Swaps at the Interface of a Nanobody and a Short Chain Dehydrogenase

The target is a short chain dehydrogenase from Gammaproteobacteria, a member of a large family of enzymes that carry out oxidation and reduction with a nicotinamide cofactor. The sequence used may be one domain of it. The binder is a nanobody, a single antibody domain of 124 residues. Both chains are numbered straight through from their first residue, so binder numbers need not match standard antibody numbering. Every structure and every verdict below was computed; no laboratory measurement of binding supports them.

Target sequence: MPANGRIIVIGSVNGDRVPFPGGSAYAMTKSALLGMVRGLARDFGSRGITVNLVQPGPTNTDMNPADGPMSGLMHGVMAIGRHATADEVAGLVSYLASPDAAIVTGAVHTIDGGFAA

Starting nanobody sequence: QVQLVESGGGLVQPGGSLRLSCAASGFTVSDYAMAWFRQAPGKEREGVSWLAARGGITTYVDSVKDRFTISRHNANNTVYLQMNMLKPEDTAIYYCAAISGNPIVTPDDLYDYWGQGTQVTVSS

The predicted pose of the binder on its target:
């Protein structure tokens, strides 16, 4: 087994909240990741491999630009009413990959500006 | 048939830059998490940078942070590794790898596809 002890999965806040119509299939697939990550954490724990789910909300990327057509509606449901930057989400992933996160496993890490709150 | 082909390696002086390319065929790069690994002589293969499927979420091993940038260009189905401020310790064979679905970081033996590797040598 390689010494690399991390599995980090990117999901979506839409696994927890679907505030607009038309998202049921996407929400189902993202919600399934919660159970998967918990199960894999049990399976890999004895090998020192941590398994975590990162759930971003609206994030300023090419697929979901901060000035896109849905931005006002998205910001309206958020506690911090703006898109996250890709670097903000990457910071959480970097922490989870770091030695300091060695006991963090089987957990859901929401980074969504309060979208799902 | 899936194929990953790396290019852009070579000899460069310390402080120099290189851009590695990983051209993919047989799948759409945006549907896969993509990663760069490297293996120096006599050392185990190590992850260098990771790019999530869909979107622009990336992460890096600490030794290359702020010097290396992974990116994806969907129009030519290619992933890049821009390497700046190169050091002798960056000398290695660099491999591109792909895994389908939602992981961004995973142990190296779980990747579905690997390229053949491209040599990067940083020497005066």
């Amino acid at each position: 087994m390689p010494a690399n002890g991390r599995i980090i999965v990117i999901g979506s806040v839409n696994g927890d909240r679907v505030p607009f119509p038309g998202g049921s299939a996407y929400a189902m697939t993202k919600s399934a990741l919660l159970g998967m990550v918990r199960g894999l954490a049990r399976d890999f724990g004895s090998r020192g491999i941590t398994v975590n789910l990162v759930q971003p909300g609206p994030t300023n990327t090419d697929m979901n630009p901060a000035d896109g057509p849905m931005s006002g509606l998205m910001h309206g449901v958020m506690a911090i009413g703006r898109h996250a930057t890709a670097d903000e989400v990457a910071g959480l992933v970097s922490y989870l990959a770091s030695p300091d996160a060695a006991i963090v496993t089987g957990a859901v890490h929401t980074i969504d500006g309060g979208f799902a709150a | 048939q899936v194929q990953l082909v790396e290019s852009g390696g070579g000899l460069v002086q310390p402080g120099g830059s290189l851009r590695l390319s990983c051209a993919a065929s047989g799948f759409t790069v945006s549907d896969y998490a993509m990663a760069w690994f490297r293996q120096a002589p006599g050392k185990e293969r190590e992850g260098v940078s990771w790019l999530a499927a869909r979107g622009g979420i990336t992460t890096y091993v600490d030794s290359v942070k702020d010097r290396f940038t992974i990116s994806r260009h969907n129009a030519n189905n290619t992933v890049y590794l821009q390497m700046n401020m190169l050091k002798p310790e960056d000398t290695a064979i660099y491999y591109c790898a792909a895994i389908s679905g939602n992981p961004i970081v995973t142990p190296d033996d779980l990747y579905d596809y690997w390229g053949q590797g491209t040599q990067v040598t940083v020497s005066s």

In the starting model, the nanobody lay across two neighbouring features of the target. Its third loop, CDR3, ran beside a strand: the backbones of Asn102, Ile104 and Val105 hydrogen-bonded to the backbones of target residues Ile10 and Ile8, while Ile104 packed against Ile8, Ile10 and Val93. Pro107 sat on the target's Ile7 and Ile49. The second loop, CDR2, faced a helix, with Ile57 against Ala86 and Val89 and Thr59 against Val93. Arg54 lay over Met63, and Lys65, in the framework, hydrogen-bonded to Ser94. This design was the first baseline.

The first variant made two swaps in CDR2: arginine in place of Trp50 and proline in place of Ile57. Together they seem to hurt binding badly, by the prediction, and the baseline stayed as it was. Trp50 had no steady contact with the target, but Ile57 packed on Ala86 and Val89. With both swaps, the model no longer settled on a reliable placement. Losing the greasy isoleucine side chain from a greasy patch may be part of the reason, though the pair cannot be separated.

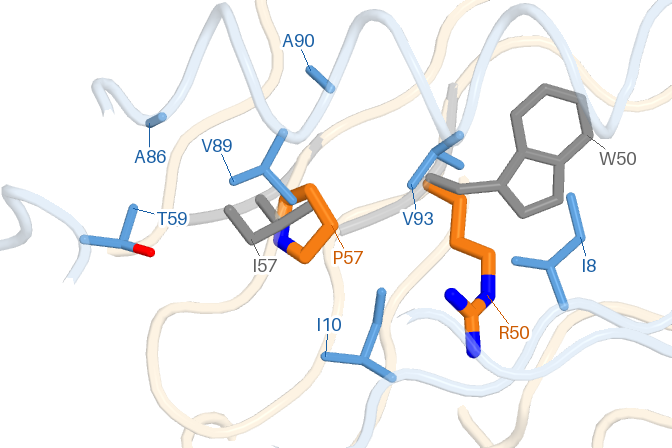
Arginine in place of Trp50 and proline in place of Ile57, laid onto the earlier design's pose near target residues Ile10, Ala86 and Val89, with the old side chains gray, the new ones orange and the target's residues blue. The close-ups each come from a single predicted structure, whose polar contacts are dashed; the discussion ignores those that don't recur across predictions.

The next variant put glutamine in place of Ile57 and arginine in place of Leu110, in CDR3. According to the prediction, the pair makes the binder much worse at holding the target, so neither was kept. Ile57 had its contacts with Ala86 and Val89, and Leu110 only grazed the target's Ile7; afterwards no dependable pose remained. Both swaps set a polar or charged group near nonpolar residues, which probably costs binding, but the result does not say which did more.

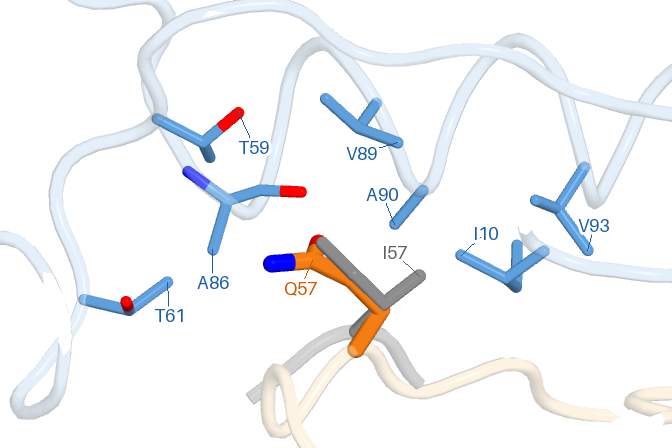
Glutamine in place of Ile57, laid onto the earlier design's pose, near target residues Ile10, Ala86, Val89 and Val93.

Phenylalanine in place of Val29, in CDR1, came next. The swap seems to help, the model predicted, and it was carried into the baseline. Neither side chain had a steady contact with the target. The differences appeared in CDR2, where Ile57 now also packed on Ala90 and Thr59 hydrogen-bonded to Ser94, both on the target's helix. Any benefit is therefore likely to be indirect, and the contacts do not show how it arises.

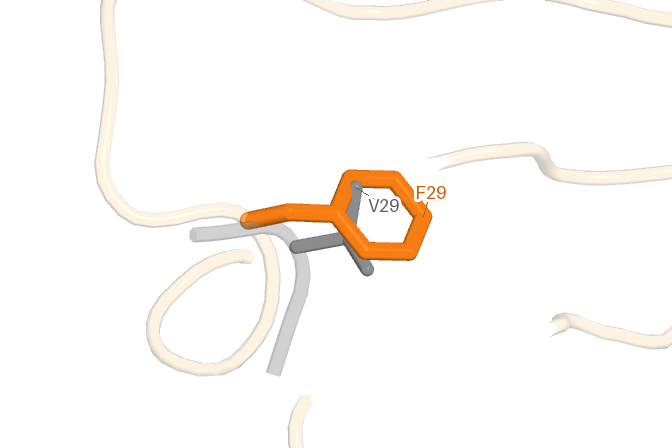
Phenylalanine in place of Val29, with no target residue close enough to be drawn.

Two CDR3 swaps followed: valine in place of Pro103 and glutamate in place of Asp109. Should both be adopted, the target is expected to be held more tightly, and both joined the baseline. At position 103 the contacts hardly differed, with proline and valine alike lightly touching the target's Ile8 and Val9. At 109, aspartate had only brushed Arg47, whereas glutamate formed a salt bridge with it. Opposite charges attract, so that bridge may contribute, but the gain belongs to the pair.

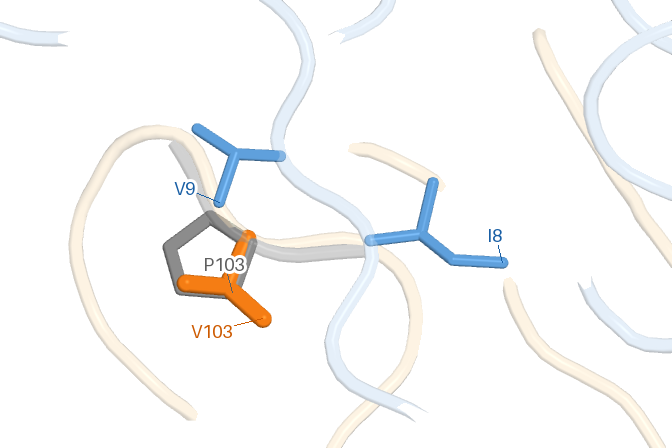
Valine in place of Pro103, near target residues Ile8 and Val9.

In another variant, valine took the place of Asn102, at the start of the CDR3 stretch beside the strand. The substitution greatly reduces predicted affinity for the target, and it was dropped. Asn102 had made a backbone-to-backbone hydrogen bond with Ile10 and packed on Leu33. Val102 packed on Val9 instead, without that hydrogen bond, and Thr59 lost its own to Ser94. One new greasy contact probably could not repay the lost polar ones.

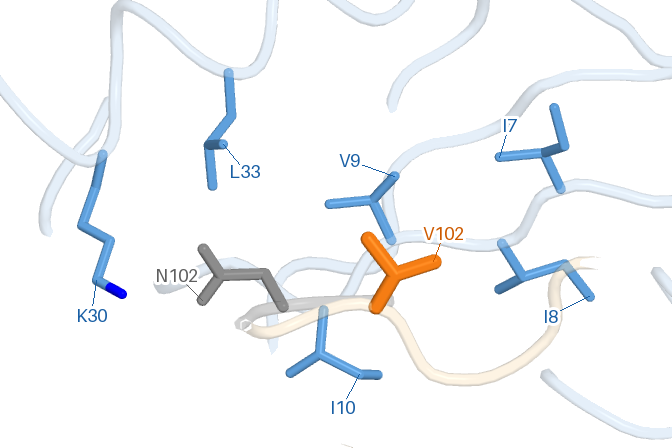
Valine in place of Asn102, near target residues Val9, Ile10 and Leu33.

Asparagine in place of Gly55 tested the tip of CDR2. Introduced into this binder, it is a neutral change for binding by the model's estimate, and the baseline kept its glycine. Gly55 had lightly touched Thr61 and Ala86; Asn55 touched these and Ile10. Around it, contacts were exchanged: Trp50 reached Pro2 and Ile57 gained Ile10 and Val93, while Arg54 left Met63 and Thr59 lost both Val93 and its hydrogen bond to Ser94. These gains and losses may roughly cancel.

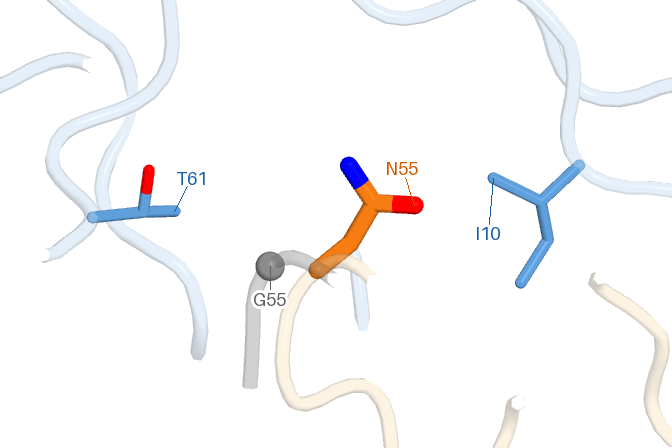
Asparagine in place of Gly55, near target residues Ile10 and Thr61.

The following variant had asparagine in place of Pro107, in CDR3. This swap seems to help binding, according to the prediction, and it was carried forward. Pro107 had packed on the target's Asn4, Ile7 and Ile49. The side chain of Asn107 instead hydrogen-bonded to the backbones of Asn4 and Arg6, and packed on Gly5. Proline's side chain cannot form hydrogen bonds and asparagine's can, which probably suits the exposed backbone here. Arg54 did lose Met63, and Thr59 lost Val93, but Ile57 gained Val93.

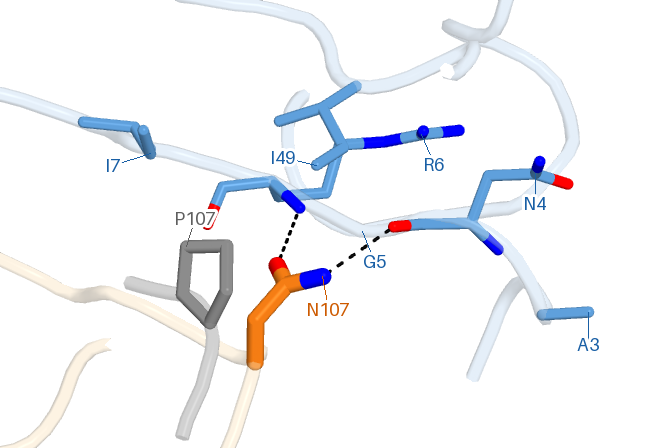
Asparagine in place of Pro107, near target residues Asn4, Gly5, Arg6 and Ile49.

Methionine in place of Thr59, in CDR2, was tried against that baseline. According to the prediction, the swap makes the binder no better or worse at holding the target, and threonine stayed. Thr59 had hydrogen-bonded to Ser94 on the helix; Met59 packed on Ala97 instead. Ile57 gained Ala86, while Ile104 lost its packing on Ile8. A greasy contact seems to have stood in for a polar one.

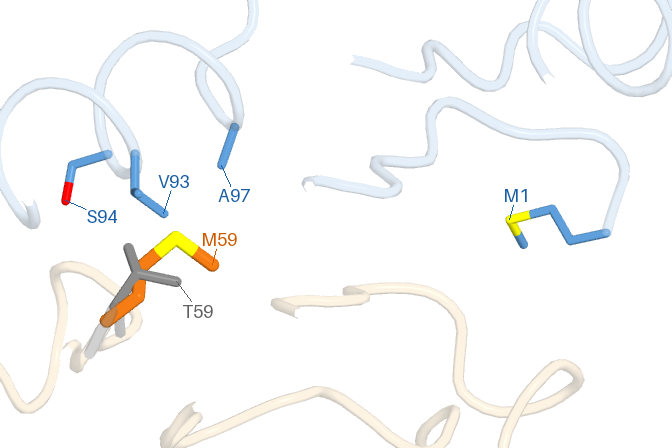
Methionine in place of Thr59, near target residues Val93, Ser94 and Ala97.

A paired variant placed serine in place of Gly56 and aspartate in place of Glu109. The two changes together seem to do nothing to predicted binding, and neither was taken up. Ser56 touched Ala86 as lightly as glycine had. Asp109 kept the salt bridge with the target's Arg47, so the negative charge appears to matter more than the length of the side chain carrying it.

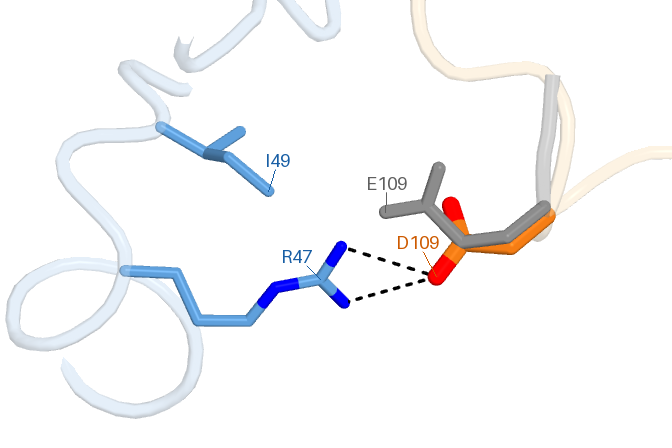
Aspartate in place of Glu109, near target residues Arg47 and Ile49.

Methionine in place of Thr58 addressed another CDR2 position. Should it be adopted, the target is predicted to be held equally tightly, and the baseline did not change. Both side chains only skimmed Ala90 and Ser94 on the helix. With so little contact before or after, the position probably has little say in binding.

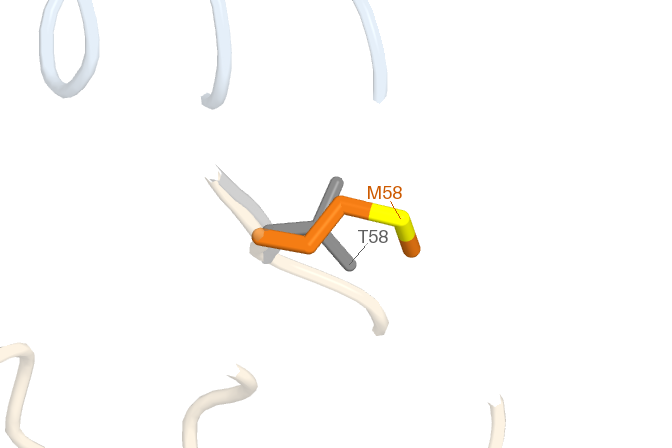
Methionine in place of Thr58, with no target residue close enough to be drawn.

Another double variant set aspartate in place of Gly56 and returned proline in place of Val103. The pair reduces predicted affinity for the target, and the baseline kept Gly56 and Val103. Asp56 came near the target's Asp62, and two like charges repel, which may count against it. Pro103 only touched Ile8 and Val9, where Val103 had packed on Val9, and Ile104 lost Ile8. The side chain of Asn102 gained a hydrogen bond to the backbone of Ile10, evidently without making up the difference. The share of each swap is unknown.

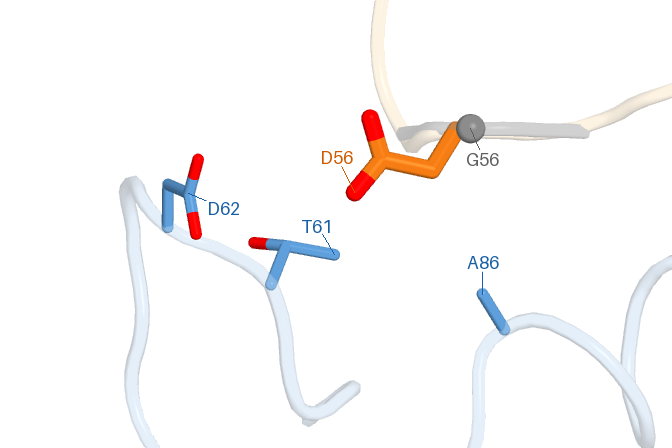
Aspartate in place of Gly56, near target residues Thr61, Asp62 and Ala86.

Two isoleucines were then changed at once: methionine in place of Ile57 and phenylalanine in place of Ile104. Introduced into this binder, the pair is a predicted setback for binding, and both isoleucines stayed. Met57 kept Ile10 and Val89 but lost Val93. Phe104 kept its backbone hydrogen bond with Ile8, yet its side chain packed on Ile10 rather than Ile8. Thr59 also lost its bond to Ser94. The new side chains are nonpolar too, so their different size and shape may be what fits less well.

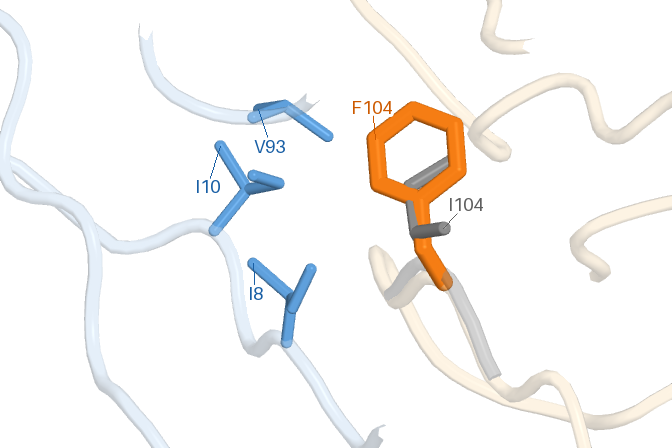
Phenylalanine in place of Ile104, near target residues Ile8, Ile10 and Val93.

Phenylalanine in place of Asn102 returned to the start of the CDR3 contact. The swap seems to hurt binding, the model predicted, and asparagine was retained. The backbone hydrogen bond with Ile10 survived, but the side chain's packing on that residue did not. Keeping the backbone bond was evidently not enough; a large aromatic group seems a poor replacement for the smaller, polar asparagine.

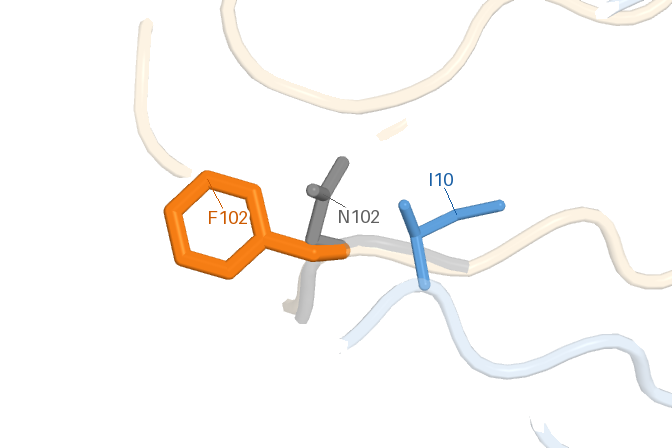
Phenylalanine in place of Asn102, near target residue Ile10.

Tyrosine in place of Ala52 added bulk to CDR2. According to the prediction, this makes the binder worse at holding the target, and alanine remained. Tyr52 did pack on Ile10, which Ala52 had only touched, and Thr59 gained packing on Val93 and Ser94. In exchange, Asn102 lost Ile10, Ile104 lost Ile8 and Leu110 lost Phe44. The larger side chain may have disturbed the neighbouring CDR3 contacts.

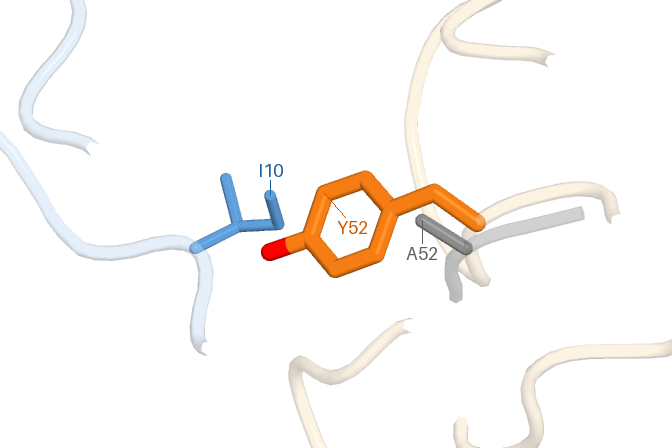
Tyrosine in place of Ala52, near target residue Ile10.

Leucine in place of Val103 kept that CDR3 position nonpolar. The change seems to do nothing for predicted binding, and valine was kept. Val103 had packed on Val9; Leu103 spread lighter touches over Ile7, Ile8, Val9 and Ile10. Ile57 gained Ala86 and Ile104 lost Ile8. Two similar greasy side chains probably serve about equally here.

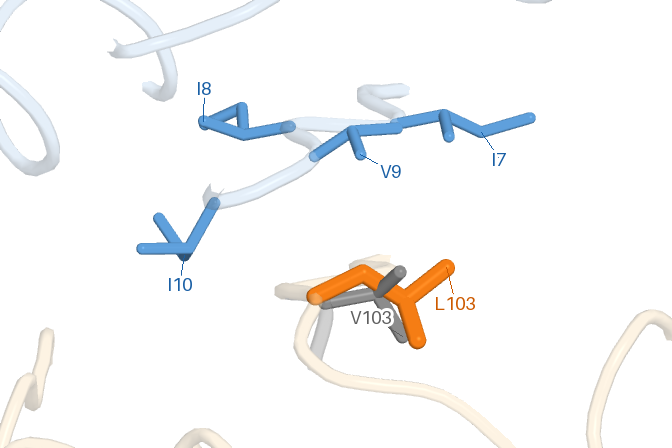
Leucine in place of Val103, near target residues Ile7, Ile8, Val9 and Ile10.

Serine in place of Thr59 kept a hydroxyl group at that CDR2 position. Should it be adopted, the target is predicted to be held equally tightly, and the baseline stood. The hydrogen bond to Ser94 disappeared, leaving light touches on Val93 and Ala97, while Ile57 gained Ala86. As with methionine here, the loss of that bond made no visible difference, so it is probably not essential.

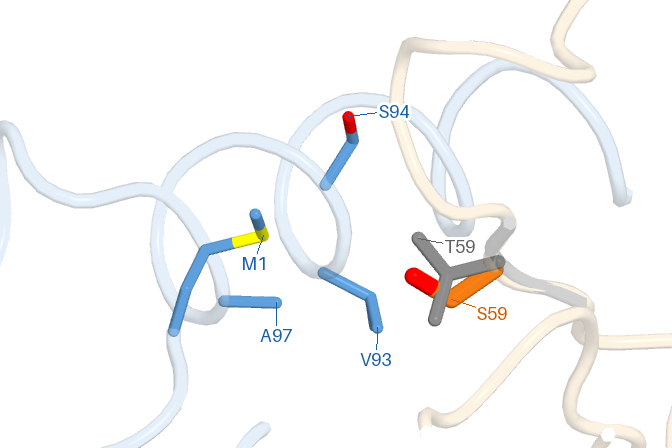
Serine in place of Thr59, near target residues Val93, Ser94 and Ala97.

A further variant combined glutamine in place of Gly55 with asparagine in place of Thr106. Together they reduce predicted affinity for the target, and neither was adopted. Gln55 packed on Thr61, and Asn106 kept Thr106's hydrogen bonds to Arg6 while also packing on Gly5. But the neighbouring Asn107 lost its side-chain hydrogen bonds to the backbones of Asn4 and Arg6. That loss may explain the result, though it cannot be pinned on one swap.

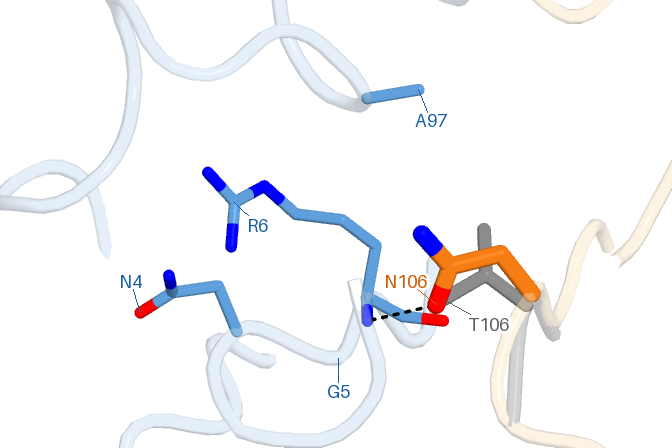
Asparagine in place of Thr106, near target residues Asn4, Gly5 and Arg6.

The best design overall was therefore the baseline reached with asparagine at 107. It carries four swaps from the start: phenylalanine in place of Val29, valine in place of Pro103, asparagine in place of Pro107 and glutamate in place of Asp109. It is predicted to bind far better than the starting design.

Final nanobody sequence: QVQLVESGGGLVQPGGSLRLSCAASGFTFSDYAMAWFRQAPGKEREGVSWLAARGGITTYVDSVKDRFTISRHNANNTVYLQMNMLKPEDTAIYYCAAISGNVIVTNDELYDYWGQGTQVTVSS

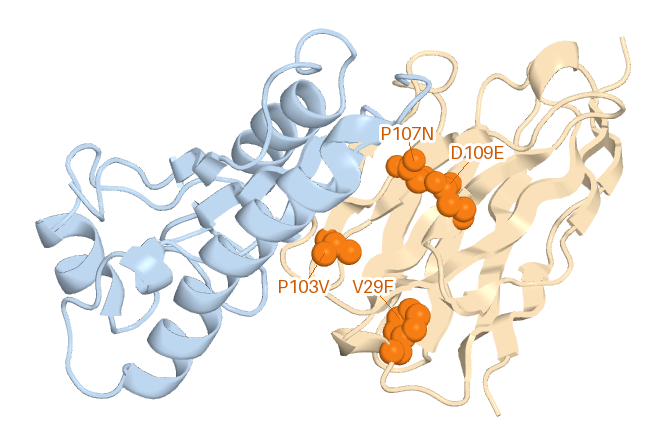
The whole final complex, with the target in pale blue, the binder in pale orange and the side chains that differ from the start as orange spheres.

What this target wants, as far as the predictions go, is a CDR3 that follows its strand and a greasy CDR2 contact on its helix. In CDR3, they favor asparagine at 102, where valine and phenylalanine both did worse, and a modest nonpolar residue at 103, valine or leucine. They favor asparagine at 107, whose side chain can hydrogen-bond to the target's backbone, and an acid at 109 to meet Arg47, with aspartate or glutamate able to form the bridge. Isoleucine at 104 and threonine at 106 look worth keeping, though each was tested only alongside another swap.

In CDR2, isoleucine at 57 appears to be the anchor: proline, glutamine and methionine all accompanied losses, always with a second change. Positions 58 and 59 look tolerant. Small residues suit 52 and 56, and glycine at 55 can become asparagine without predicted cost. Phenylalanine at 29 is favored for reasons the contacts do not reveal. The predictions advise against bulk at 52 and, less certainly, a negative charge at 56 near Asp62 or a positive one at 110. One blemish remains in the final model: the binder's Arg54 lies close to the target's Lys30, a pairing of like charges that no variant tested.